Scientist: The target is a rhodanese domain-containing protein from Gnathostomata.

Target sequence: MADCLILNVFCVDSEVSYKQLKTMFPSSSIQLFDVRNPDEFEAGHIPGSTNVPLGELQEALRLSSDQFKQRFGVRAPHKEDSSIVVYCQRGRRSATALDIMWALGFSRARHYAGGYSDWVQREEQ

Starting minibinder: QHHHSPEELRIIGILFLILFRKIEEQYERDLNDAENDDDEATRADDIAAVKLRYEVLVEQGTKAYRRAIQ

Colleague: Nothing here is measured in a lab; structures and outcomes alike are computer predictions.

Scientist: Binder A49, in helix 2, rests against target R93 and makes a backbone hydrogen bond to T96. Briefly, what does A49L do to binding?

Colleague: It is predicted to impair it severely. The mutant has no reliable bound pose, so I can only infer that leucine is too bulky for this close approach.

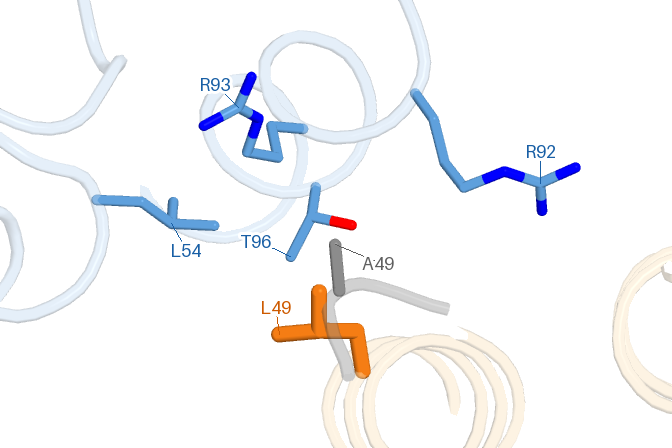
A49L beside target L54, R92, R93 and T96, with the old side chain gray, the new one orange and target residues blue. The close-ups each come from a single predicted structure, whose polar contacts are dashed; some don't hold up in repeat predictions, and the text doesn't count them.

Scientist: Binder E28, in helix 1, has no lasting target contact. Would E28R hurt the binder's grip?

Colleague: No, predicted binding holds steady. Arginine finds no partner either, probably why reversing the charge matters little.

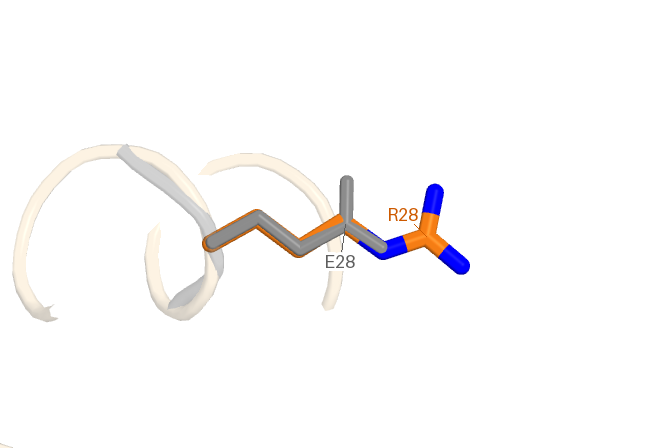
E28R, with no target residue close enough to draw.

Scientist: Back to binder A49, against target R93 and T96. Would swapping the baseline for A49D improve our hit?

Colleague: No, it is a large predicted setback, with no dependable pose. Even a charge complementary to the target's arginines fails, suggesting, together with leucine, that small size matters here.

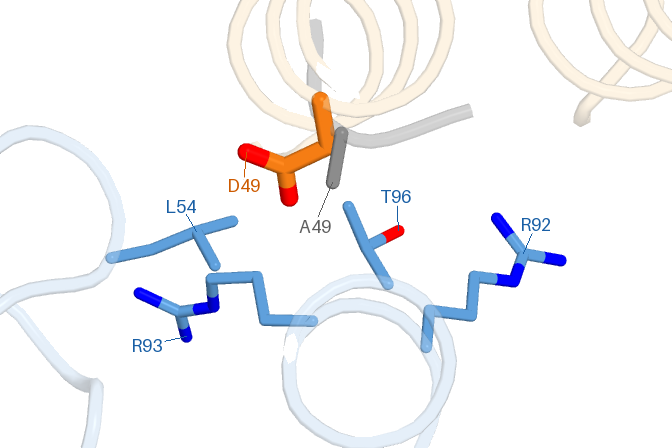
A49D with target L54, R92, R93 and T96.

Scientist: Binder R53, in helix 2, lies along target A95, T96 and D99, hydrogen-bonds to N8 and forms a salt bridge with D99. Is R53F neutral?

Colleague: No, it is predicted to be highly detrimental, and its placement becomes uncertain. A rigid, uncharged ring probably suits this partly polar surface poorly.

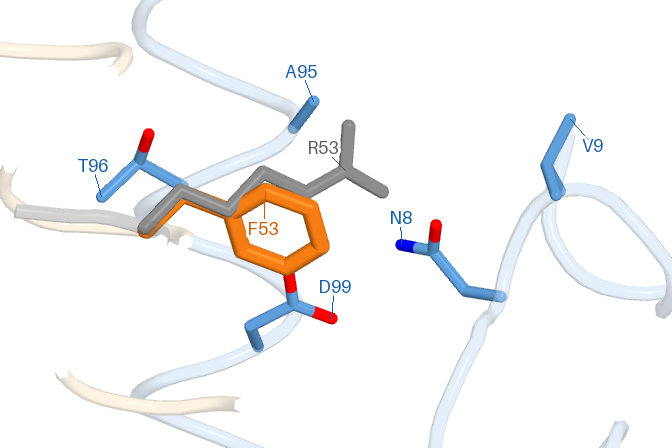
R53F laid onto the earlier design's pose, with target N8, V9, A95, T96 and D99.

Scientist: Binder L52, in helix 2, touches target T96. Would L52M outcompete the baseline?

Colleague: Plausibly not; they are modelled as evenly matched. Methionine keeps target T96 and also reaches L54, but either hydrophobic side chain seems adequate. Leucine stays.

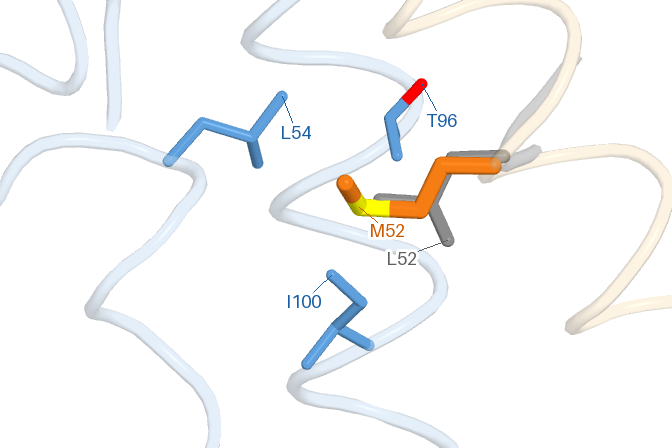
L52M with target L54, T96 and I100.

Scientist: Binder I18, in helix 1, makes no consistent target contact. Is I18L a stronger or weaker candidate?

Colleague: Neither; predicted binding seems equivalent. Leucine is chemically similar and also stays off the target.

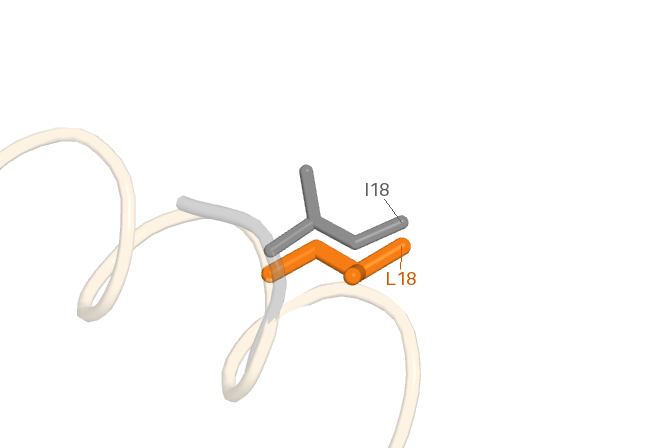
I18L, with no target residue in drawing range.

Scientist: Binder E24, also in helix 1, lacks a regular target partner. E24T and binding?

Colleague: No predicted effect. Threonine gains no partner, so this charge appears dispensable.

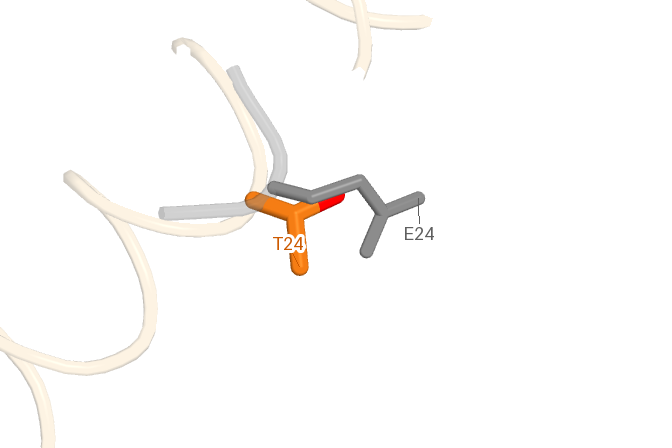
E24T, with no target residue near enough to show.

Scientist: Binder D37, in the loop between the helices, forms salt bridges with target R90 and R92. Would D37T loosen the grip?

Colleague: Yes, it is expected to weaken binding, and no trustworthy pose emerges. Neutral threonine cannot form those salt bridges, which likely help anchor the loop.

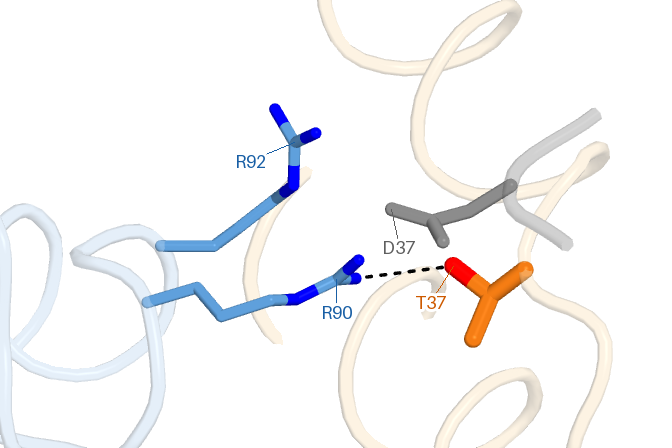
D37T with target R90 and R92.

Scientist: Binder Q26, in helix 1, grazes target V9. Would moving to Q26D improve on the baseline?

Colleague: No, it is a lateral change in the predictions. Aspartate still just brushes V9. Binder L19, K22 and I23 gain contact with that valine, while binder L19 leaves target L7 and binder V56 leaves target D99. These shifts may cancel out.

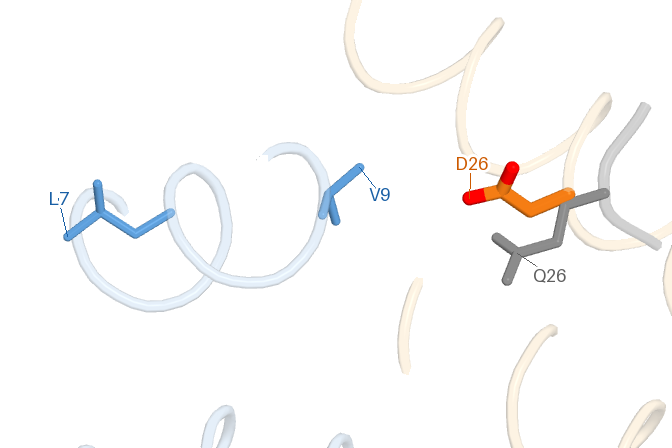
Q26D with target L7 and V9.

Scientist: Binder K22, in helix 1, leans on target F10. Is K22L neutral for binding?

Colleague: Yes, it is computed to be neutral. Leucine loses that contact, and binder L19 slips off target L7, so neither contact seems essential. The starting design remains the baseline.

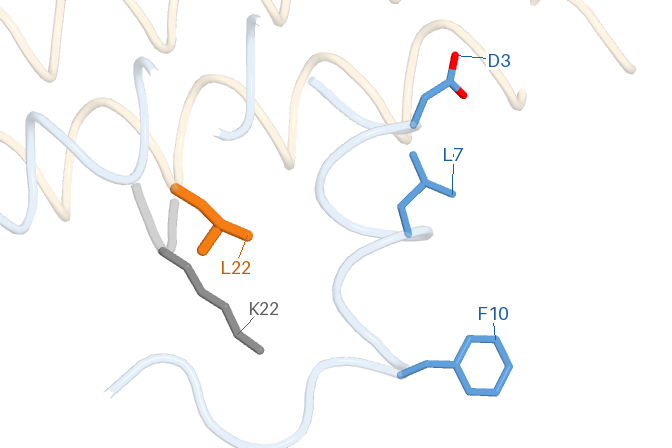
K22L with target D3, L7 and F10.

Scientist: The binder's E40, early in helix 2, has no persistent target contact. Would E40T outcompete the baseline?

Colleague: Yes, plausibly, by the predictions, and it becomes the baseline. Threonine does not engage the target either. Elsewhere, binder V56 and Q60 gain target I100 and L5 respectively, while binder L19 loses target L7. The helix may settle differently, but the contacts give no direct explanation.

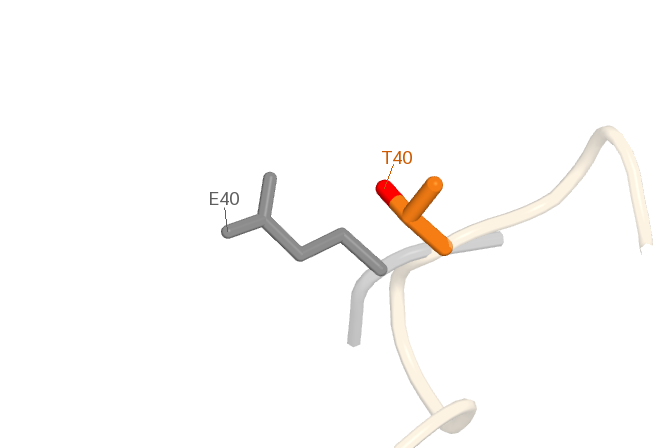
Binder E40T, with no target residue close enough to draw.

Scientist: Binder V56, in helix 2, now touches target I100. Is V56I a stronger or weaker candidate?

Colleague: Stronger, the prediction suggests, so it is carried forward with E40T. Isoleucine touches both target D99 and I100, its extra carbon probably filling the space better. Binder L19 also gains target L7 and F10, and binder K22 pairs with target D3, though binder Q60 loses target L5.

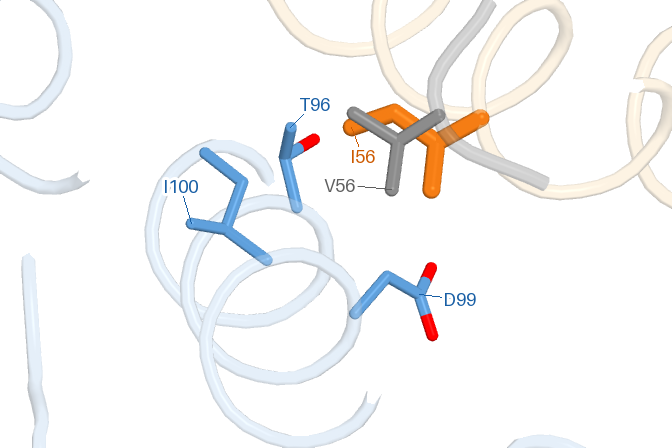
V56I with target T96, D99 and I100.

Scientist: Binder I23, in helix 1, sits against target L7 and F10 in this baseline. In short, how does I23W affect binding?

Colleague: It impairs predicted binding, so isoleucine stays. Tryptophan meets target L5 and V9 instead. Binder K22 trades its salt bridge to target D3 for contact with V9, binder Q60 regains target L5, and binder L19 loses target L7 and F10. The large ring may force a poorer fit along helix 1.

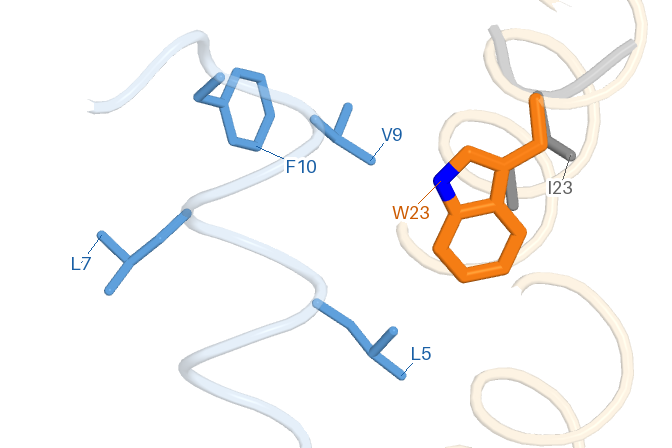
I23W with target L5, L7, V9 and F10.

Scientist: Binder L57, in helix 2, currently contacts target V9 and D99. Would L57R hurt the grip?

Colleague: No, it is predicted to improve it, and it joins the baseline. Arginine forms a salt bridge with target D99, likely a better match for that acid than leucine. The gain comes although binder L19 and K22 lose target F10, and K22 loses its bridge to target D3.

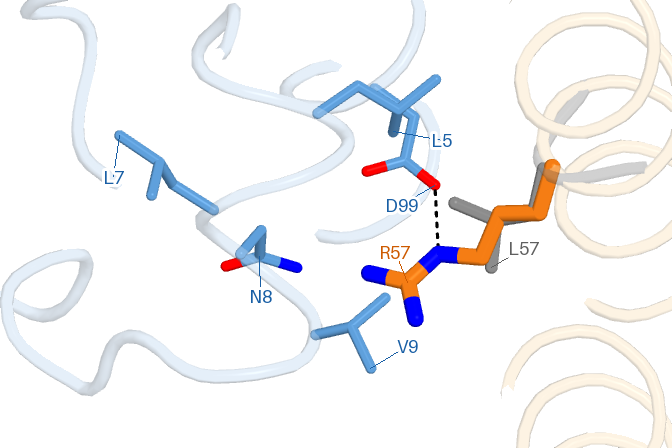
L57R with target L5, L7, N8, V9 and D99.

Scientist: Binder R53 still covers target A95, T96 and D99, pairing with that aspartate. Would adopting R53W improve our hit?

Colleague: No, it is a major computed setback, with no convincing docked arrangement. As with phenylalanine, a broad aromatic ring probably cannot fit where a flexible, charged chain does.

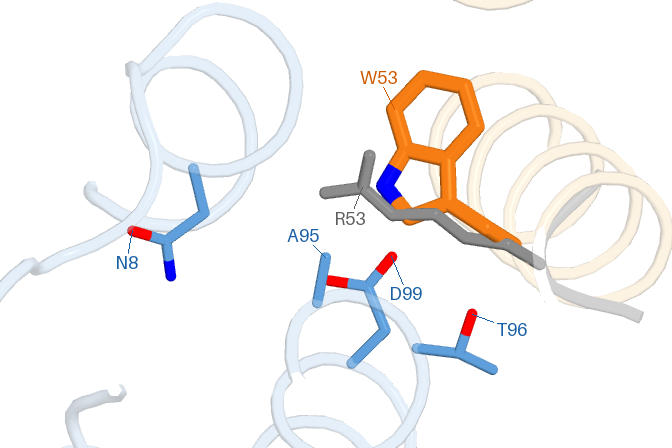
R53W with target N8, A95, T96 and D99.

Scientist: Starting from those same contacts, is the binder replacement R53K neutral?

Colleague: Yes, neutral as modelled, and arginine stays. Lysine keeps contact with target T96 and D99 but loses A95 and the salt bridge. A slender, positive side chain may matter more than that bridge, at least with binder R57 available to pair with target D99.

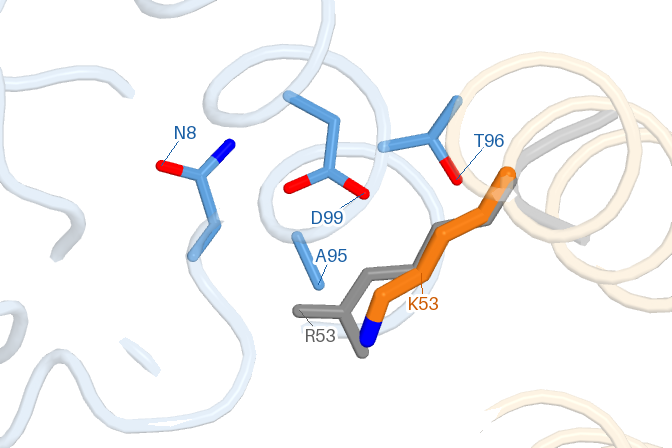
R53K with target N8, A95, T96 and D99.

Scientist: Binder I56 now rests on target I100 alone. Would I56A outcompete the baseline?

Colleague: No, it is expected to lose by a wide margin. Alanine keeps no stable target contact, presumably being too short. Together with isoleucine's advantage over valine, this suggests hydrophobic reach matters here.

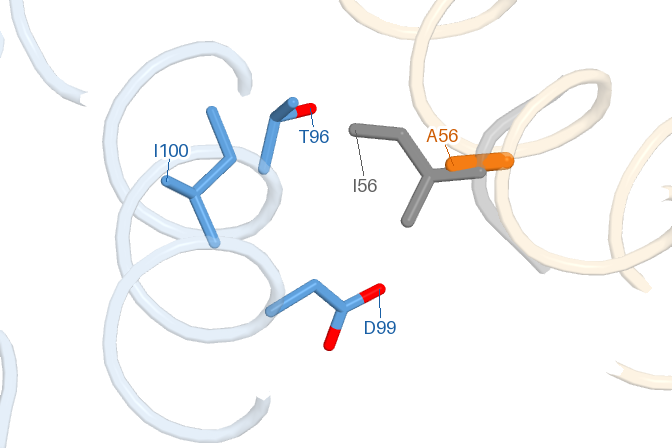
I56A with target T96, D99 and I100.

Scientist: Binder L9, early in helix 1, has no sustained target contact. Is the L9N mutant stronger or weaker?

Colleague: Neither; it seems equivalent in predicted binding and is not kept. Asparagine also makes no lasting contact, probably because this position lies outside the interface.

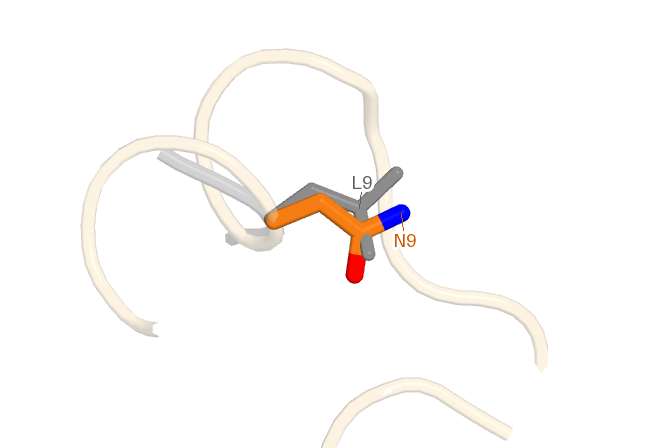
L9N, with no target residue near enough to show.

Scientist: Which design comes out best overall?

Colleague: The one carrying E40T, V56I and L57R. It has a confidently modelled interface and is predicted to bind far better than the start.

Final sequence: QHHHSPEELRIIGILFLILFRKIEEQYERDLNDAENDDDTATRADDIAAVKLRYEIRVEQGTKAYRRAIQ

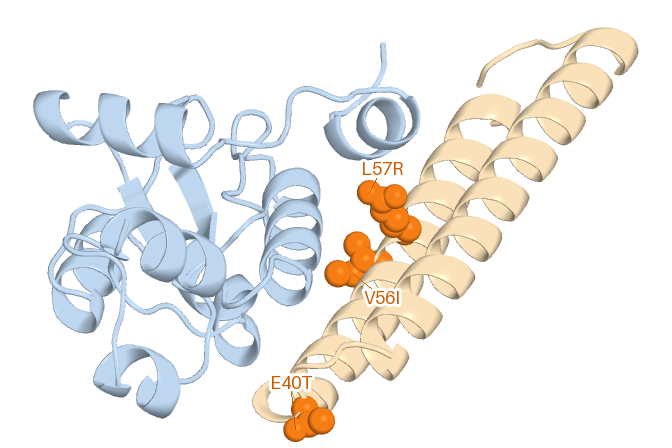
The whole final complex, target pale blue and binder pale orange, with the side chains from E40T, V56I and L57R as orange spheres.

Scientist: What does this target want from a binder?

Colleague: The predictions favor an interface carried mainly by the binder's loop and helix 2. Acidic side chains meet the target's arginines: binder D37 pairs with R92, D39 with R90, D45 with R93, and D46 with R92 and R93. Of these acids, only D37 is tested by a replacement.

Along helix 2, they favor a small alanine at 49, leucine or methionine at 52, and arginine or lysine at 53, all against target T96. Further on, they prefer isoleucine at 56 to reach target I100 and arginine at 57 to pair with target D99. Threonine at binder position 40 helps for unclear reasons.

Helix 1 tolerates most of the replacements tried, but none improves predicted binding. In the binder, the predictions argue against tryptophan at 23, removing the acid at 37, enlarging 49, aromatic rings at 53 and shrinking 56.